# Varying a minibinder against the protein-export protein SecB

The starting design was a 64-residue minibinder against SecB from Nitrobacter hamburgensis. Its third helix lay against the target's helices, and a short loop led into a terminal strand that paired with a target strand.

Target sequence: MTNGNGTPPEGAPSPQLNVLAQYTKDLSFENPNAPSSLAPQQKPPSISVQINVNANNVAQDEFEVTLTVEGKAEHNDKLMFRFELAYAGLFRIVNVPQENLPPLVMIECPRLLFPFAREIIATAVRDGGFPPLMLDPVDFVGMFRQNMERQAAVQQKPS

Starting design: MSEREKEVLAKLEKLREKYGDEPAFGEEVYQRIYRYIKNGEYEKAEKLILKLYFLFNMNMTAVQ

Co-folded model of the target and the binder:
């Protein structure tokens, strides 16, 4: 740690983020049109994915952050497969100013969880008989920024 | 009371109604915001209310 502008004031406790636990809350995978869904296709299926991050303040300085990923693959309006994963972590965050908690919780925590969620999904899709679906990295910063702008606009409305 | 004061008080009460049970929303935080309002420091009150909304409404979604 360097001295100067990046050095905390003398005597100030250092910020800490600890992962107390990680766990799957829910996982489902469906391939209801097997075996015909596994037949060779002339075009790749259309893939759609929705990602949600939710955090609950469960105790003083503790947050449960849940990364929920829902997706499906379709071809000619026929379902090939669908999945839902809710993957969570319990985080303890101390010595962080209150104004800095939301970006830590909503950007850094899901970023820590995502590689695990990505592998769980890839494995489920492969086990379903399809090439593994490898999710691209998620822009959690962009998601957070858009959410902050939406929430700020709601709070500044007259009424 | 002024129209501005009524507006900010209503925001504080909406916050309390929705998030009053949160571990991080204690009486000290409520009274701090209330004192800002009664002292005419409306921008300080609104800023803290907004911070708390961010803290208590941590949910975001995107489609890829």
């Amino acid at each position: 740690m360097t001295n100067g502008n990046g050095t905390p004031p003398e005597g100030a406790p250092s910020p800490q983020l600890n992962v107390l636990a990680q766990y799957t809350k829910d996982l489902s995978f469906e391939n209801p049109n097997a075996p015909s869904s596994l037949a060779p296709q002339q075009k790749p299926p259309s893939i759609s994915v929705q990602i949600n991050v939710n955090a609950n303040n469960v105790a003083q300085d503790e947050f449960e952050v849940t990364l929920t990923v829902e997706g499906k693959a379709e071809h000619n309006d026929k379902l090939m497969f669908r999945f839902e994963l809710a993957y969570a972590g319990l985080f303890r965050i101390v010595n962080v100013p209150q104004e800095n908690l939301p970006p830590l919780v909503m950007i850094e925590c899901p970023r820590l969880l995502f590689p695990f969620a990505r592998e769980i999904i890839a494995t489920a899709v492969r086990d379903g008989g399809f090439p593994p679906l490898m999710l691209d990295p998620v822009d959690f910063v962009g998601m957070f920024r858009q959410n902050m702008e939406r929430q700020a606009a709601v709070q500044q409305k007259p009424s | 009371m002024s129209e501005r004061e009524k507006e900010v008080l209503a925001k504080l009460e909406k916050l309390r109604e929705k998030y009053g049970d949160e571990p991080a929303f204690g009486e000290e935080v409520y009274q701090r915001i209330y004192r800002y309002i009664k002292n005419g420091e409306y921008e300080k009150a609104e800023k803290l209310i907004l911070k708390l909304y961010f803290l208590f409404n941590m949910n975001m979604t995107a489609v890829q």

Every structure and outcome described here came from computational prediction, and none was measured. Each mutant was built from, and compared with, the best design so far.

## 1. p.Asn57Ile

With p.Asn57Ile, at the end of the binder's third helix, the mutant ranked worse than the start and was dropped. The asparagine had made a backbone hydrogen bond to target Gln151. The mutant could not be placed reliably, so its contacts offered no explanation.

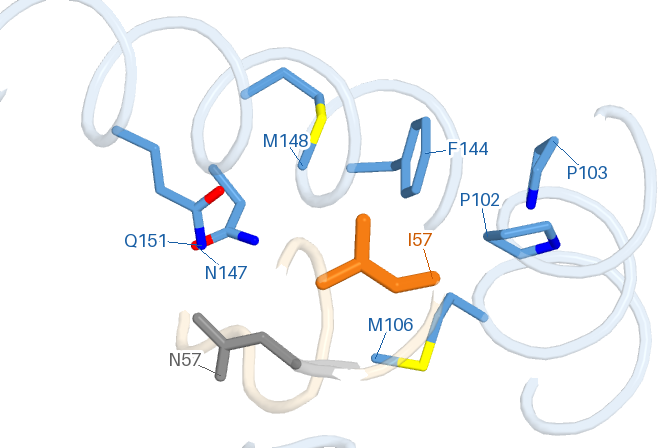
Binder p.Asn57Ile, with the old side chain gray, the new one orange, and target residues including Asn147, Met148 and Gln151 blue. Throughout, dashed lines are the polar contacts of just the one model drawn; the text goes by what most predictions agree on, which may be fewer bonds.

## 2. p.Met58Gly

The loop substitution p.Met58Gly far outperformed the start in silico and was kept. Methionine had rested against target Ala55, Phe63, Val105 and Met106. Glycine gave up that packing, retained the backbone pairing with target Ala55 and added a backbone hydrogen bond to target Asn54. Binder Arg32 and Tyr36 also engaged target Glu99, while some third-helix contacts disappeared. Glycine's flexibility may have let the helices and strand settle more comfortably.

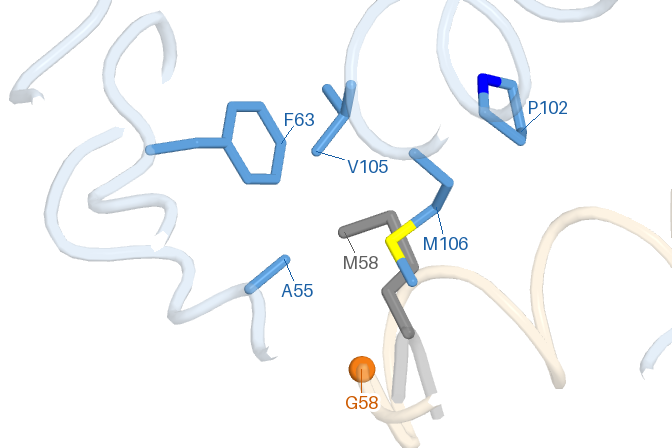
Binder p.Met58Gly with target Ala55, Phe63, Val105 and Met106.

## 3. p.Arg32Leu

In the second helix, p.Arg32Leu was computed to be unfavorable and was discarded. Leucine still touched target Gln98 but could not reproduce arginine's salt bridge with target Glu99, against which binder Tyr36 also stopped packing. This acidic spot probably preferred a positive partner.

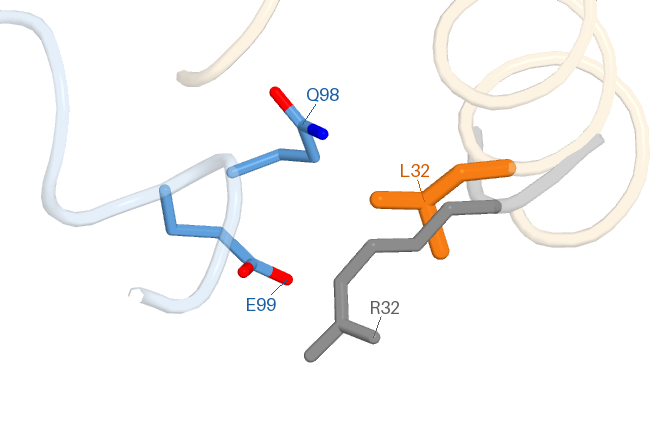
Binder p.Arg32Leu with target Gln98 and Glu99.

## 4. p.Arg32Lys and p.Lys51Ala

Together, p.Arg32Lys and p.Lys51Ala came out ahead in the prediction, and both were carried forward. Binder Lys32 preserved the salt bridge to target Glu99 and hydrogen-bonded to target Gln98. In the third helix, Ala51 stayed against target Pro102 but lacked lysine's hydrogen bond to the target backbone. Neither substitution was tested alone, so the credit could not be divided.

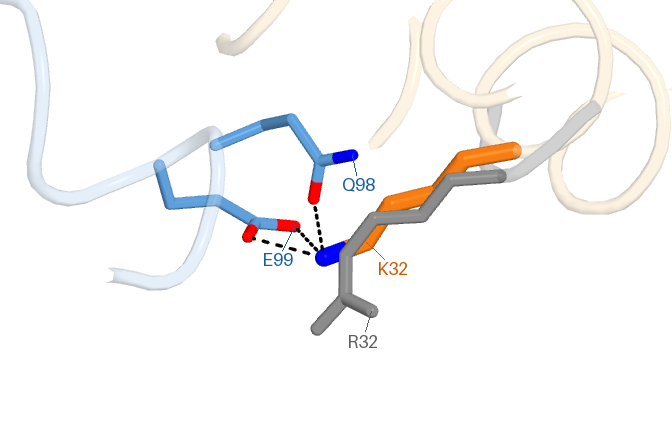
Binder p.Arg32Lys with target Gln98 and Glu99.

## 5. p.Met60Gln and p.Gln64Leu

The mutant carrying the strand substitutions p.Met60Gln and p.Gln64Leu was expected to be a weaker binder and was set aside. Backbone pairing survived, and binder Leu64 added contacts with target Ile51 and Val138. Binder Gln60 hydrogen-bonded to the backbone of target Met106 but lost methionine's contact with target Phe144. Placing a polar amide in this largely hydrophobic pocket may have outweighed the additions.

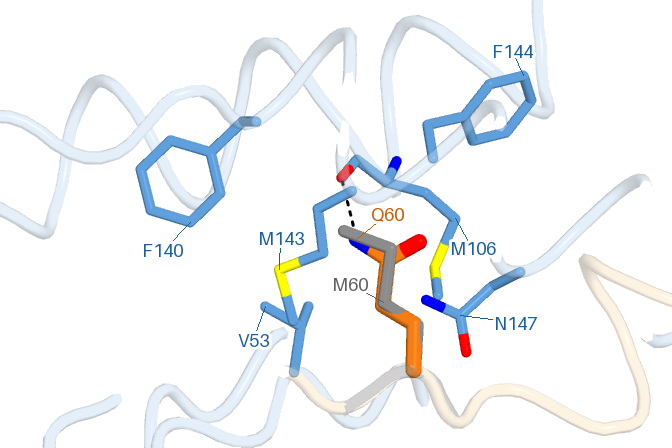
Binder p.Met60Gln with target Val53, Met106, Met143 and Phe144.

## 6. p.Phe54Val

The third-helix mutant p.Phe54Val ranked better and became the best design so far. Valine kept phenylalanine's contacts with target Phe144, Asn147 and Met148, while binder Leu55 took over the contact with target Met106. A smaller hydrophobic side chain plausibly let the helix fit more snugly.

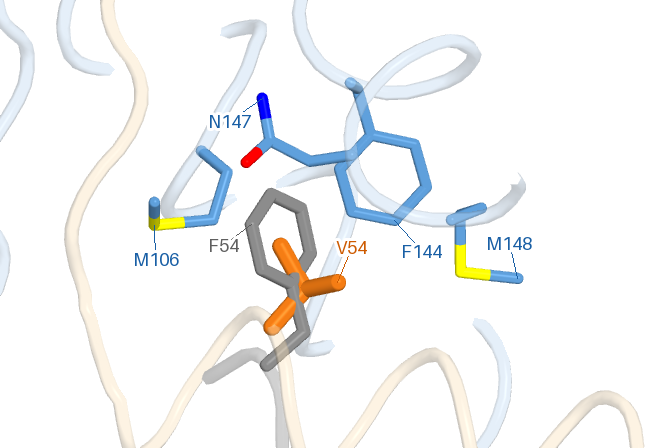
Binder p.Phe54Val with target Met106, Phe144, Asn147 and Met148.

## 7. p.Lys47Glu and p.Tyr53Phe

Combining p.Lys47Glu and p.Tyr53Phe in the third helix left the ranking about the same, and neither was adopted. Binder residue 47 only grazed target Met148 with either charge. Phenylalanine kept tyrosine's contact with target Gln151 and also reached target Gln155, suggesting that the hydroxyl mattered little.

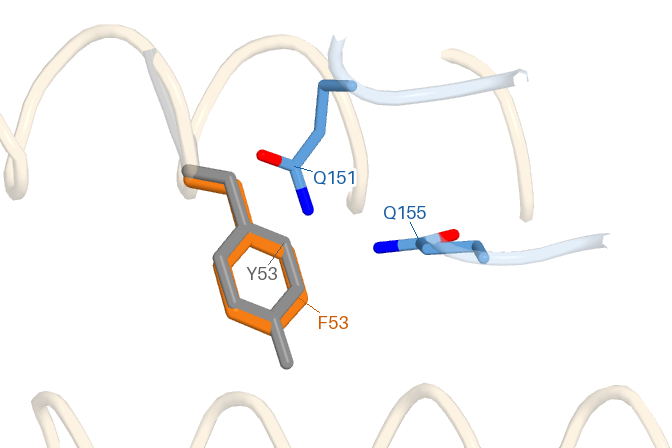
Binder p.Tyr53Phe with target Gln151 and Gln155.

## 8. p.Leu48Asn and p.Leu55Phe

The third-helix pair p.Leu48Asn and p.Leu55Phe greatly underperformed in silico and was rejected. Binder Leu48 had leaned on target Gln98 and Glu99, whereas asparagine hardly reached the latter. Binder Phe55 stayed among target Phe63, Leu101, Pro102 and Val105 but lost Met106. The shorter reach of asparagine, the bulk of the ring or both may have been responsible.

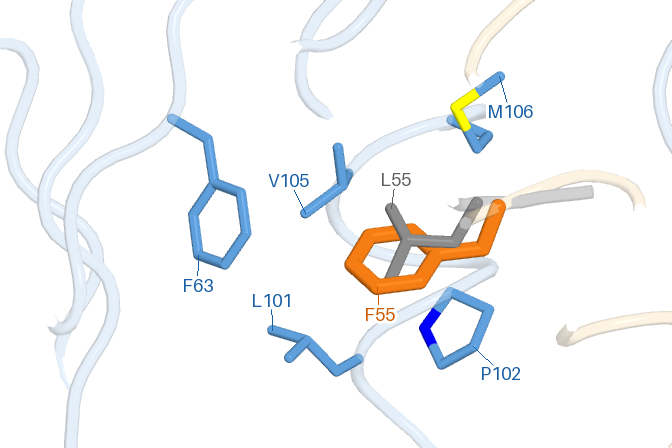
Binder p.Leu55Phe with target Phe63, Leu101, Pro102, Val105 and Met106.

## 9. p.Leu48Phe and p.Val63Lys

The substitutions p.Leu48Phe and p.Val63Lys were computed to be roughly neutral together and were not retained. Like leucine, binder Phe48 lay against target Gln98 and Glu99, so another large nonpolar residue seemed acceptable there. On the binder's strand, residue 63 remained at the fringe of target Val49 and Gln50.

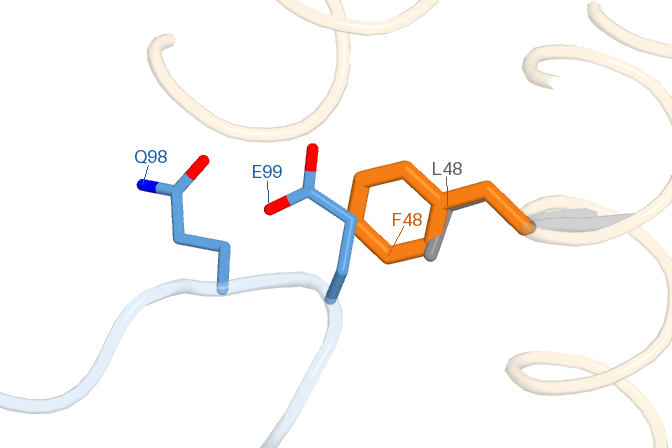
Binder p.Leu48Phe with target Gln98 and Glu99.

## 10. p.Lys32Arg and p.Asn57Glu

With p.Lys32Arg and p.Asn57Glu, the mutant was expected to be a stronger binder, and both were kept. The restored arginine made the same contacts as lysine, including the salt bridge to target Glu99. Binder Asn57 had by then no persistent partner, whereas glutamate formed a salt bridge with target Arg150 and a hydrogen bond to target Gln151. That new charge pair was a plausible contributor, though it was not tested separately.

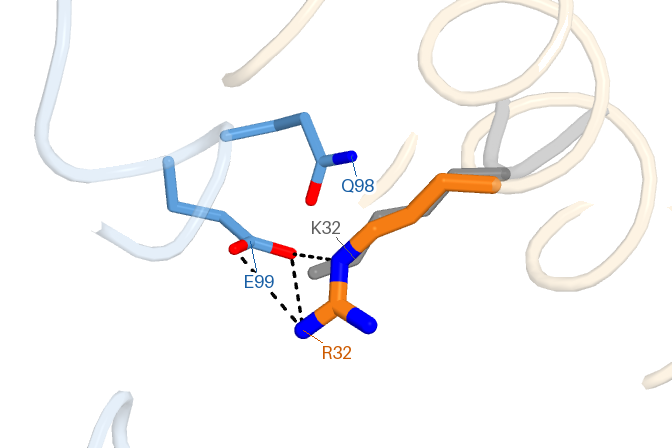
Binder p.Lys32Arg with target Gln98 and Glu99.

## 11. p.Glu28Asp and p.Leu52Ala

The mutant with p.Glu28Asp in the second helix and p.Leu52Ala in the third came out far behind in the prediction and was dropped. Binder Asp28 touched target Gln98 more fully than glutamate had, and residue 52 still only skimmed target Pro102, which explained little. Elsewhere, binder Phe25 entered the interface and Tyr36 lost its hydrogen bond to target Glu99. The substitutions may have disturbed the arrangement of the binder's own helices.

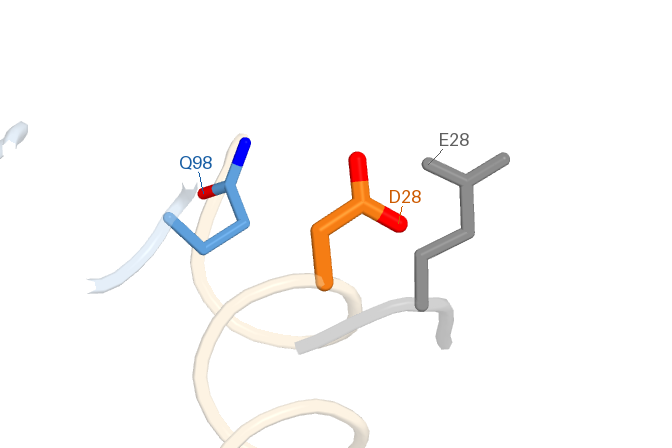
Binder p.Glu28Asp with target Gln98.

## 12. p.Phe56Val

On its own, p.Phe56Val in the third helix ranked far worse and was discarded. Phenylalanine had merely brushed target Asn57, and valine made no lasting contact. However, binder Pro23 left target Asn57 and Ala59, binder Tyr36 lost its hydrogen bond to target Glu99, and new contacts formed around target Gln98. The ring probably supported the binder's fold, holding other residues in position.

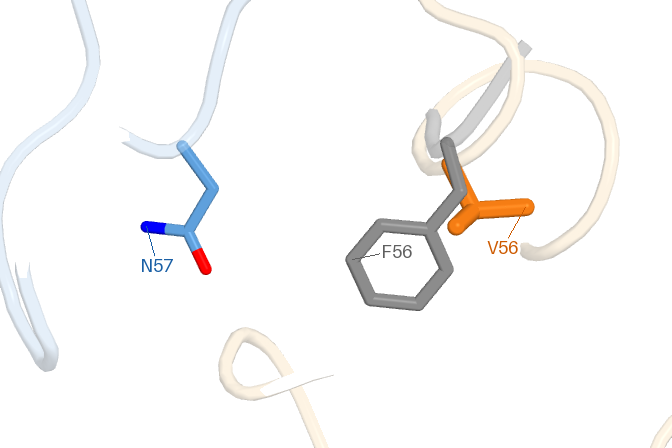
Binder p.Phe56Val with target Asn57.

## 13. p.Val63Trp

The strand substitution p.Val63Trp came out about level in the prediction and was not adopted. Tryptophan settled against target Gln50, which valine had scarcely reached. As with lysine earlier, the side chain at this position seemed to matter little.

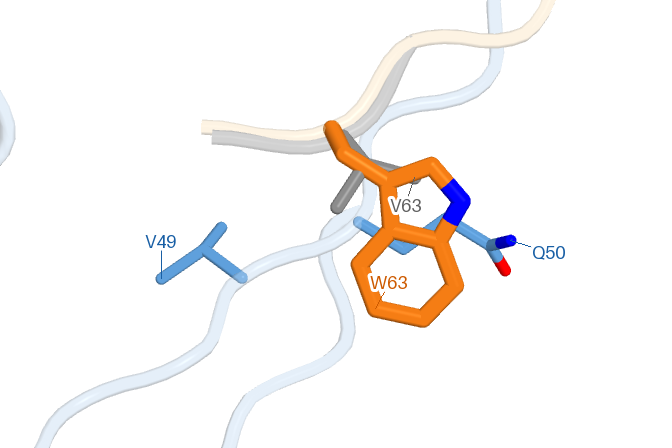
Binder p.Val63Trp with target Val49 and Gln50.

## 14. p.Val54Ile and p.Gln64Ile

A mutant combining p.Val54Ile and p.Gln64Ile roughly matched the best design so far in silico and did not replace it. Binder Ile54 reached target Met106 as binder Leu55 lost it. At the strand's end, Ile64 added packing against target Val49, while binder Glu57 lost its hydrogen bond to target Gln151. Gains and losses may have cancelled.

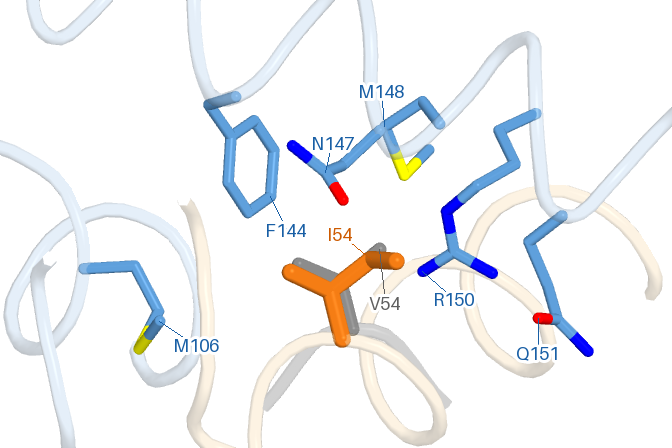
Binder p.Val54Ile with target Met106, Phe144, Asn147 and Met148.

## 15. p.Glu57Gln and p.Thr61Tyr

The pair p.Glu57Gln and p.Thr61Tyr underperformed in silico and was set aside. Neutral glutamine kept the hydrogen bond to target Gln151 but lost the salt bridge with target Arg150. On the strand, tyrosine rested against target Asn52 without threonine's hydrogen bond to it or its contact with target Gln50. Either lost polar interaction could have contributed.

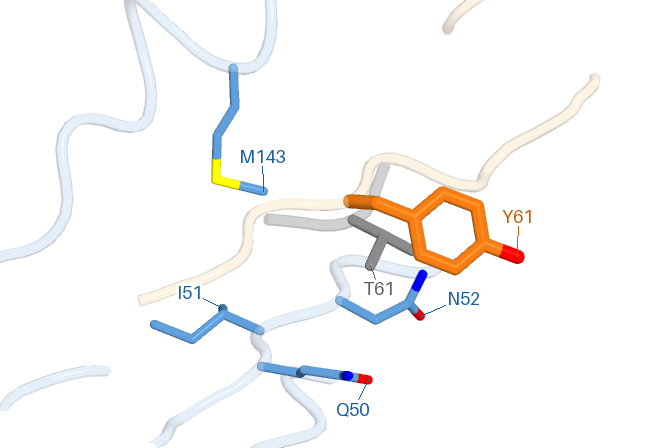
Binder p.Thr61Tyr with target Gln50, Ile51, Asn52 and Met143.

## 16. p.Ala24Ile

In the loop before the second helix, p.Ala24Ile was computed to be unfavorable and was not kept. Isoleucine retained the backbone hydrogen bond to target Asn57 and extended its packing from target Phe63 to Asn57 and Leu101. Binder Arg32, however, stopped packing against target Glu99, so the added bulk may have shifted the neighboring helix.

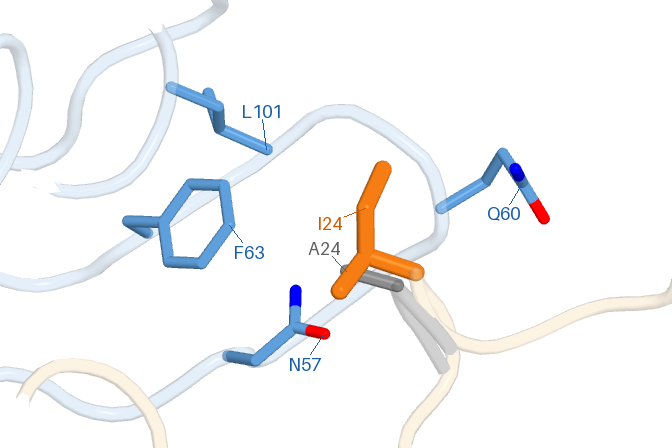
Binder p.Ala24Ile with target Asn57, Gln60, Phe63 and Leu101.

## The best design and what SecB wants from a binder

Mutant 10 was the best overall, ranking far better than the start with a confidently predicted interface. It carried p.Lys51Ala, p.Phe54Val, p.Asn57Glu and p.Met58Gly.

Final design: MSEREKEVLAKLEKLREKYGDEPAFGEEVYQRIYRYIKNGEYEKAEKLILALYVLFEGNMTAVQ

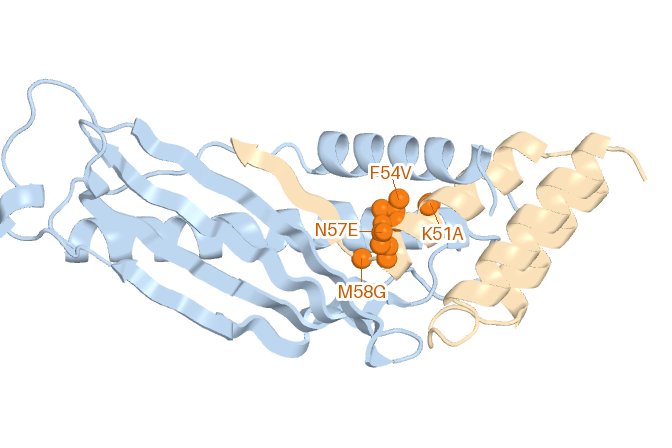
The final complex, with the target pale blue, the binder pale orange and the side chains that differ from the start as orange spheres.

The predictions favored a binder strand paired with target Val49 through Val53, entered through a flexible Gly58. They favored hydrophobic side chains of moderate size at the center: binder Met60 against target Met106, Met143 and Phe144, binder Val54 beside target Met148, and binder Leu55 against target Phe63 and Leu101. Nearby, binder position 48 accepted leucine or phenylalanine, and alanine sufficed at 51.

Around that center, the preferred designs placed a positive residue at binder position 32 facing target Glu99, glutamate at binder position 57 facing target Arg150, and binder Thr61 hydrogen-bonded to target Asn52. Binder position 63 tolerated very different side chains.

The predictions argued against bulk at binder positions 24 and 58, losing the charge at 32, and shrinking Phe56, despite its faint target contact. Less certainly, because they came in pairs, they also disfavored polar residues at binder positions 48 and 60, aromatic rings at 55 and 61, and shorter side chains at 28 and 52.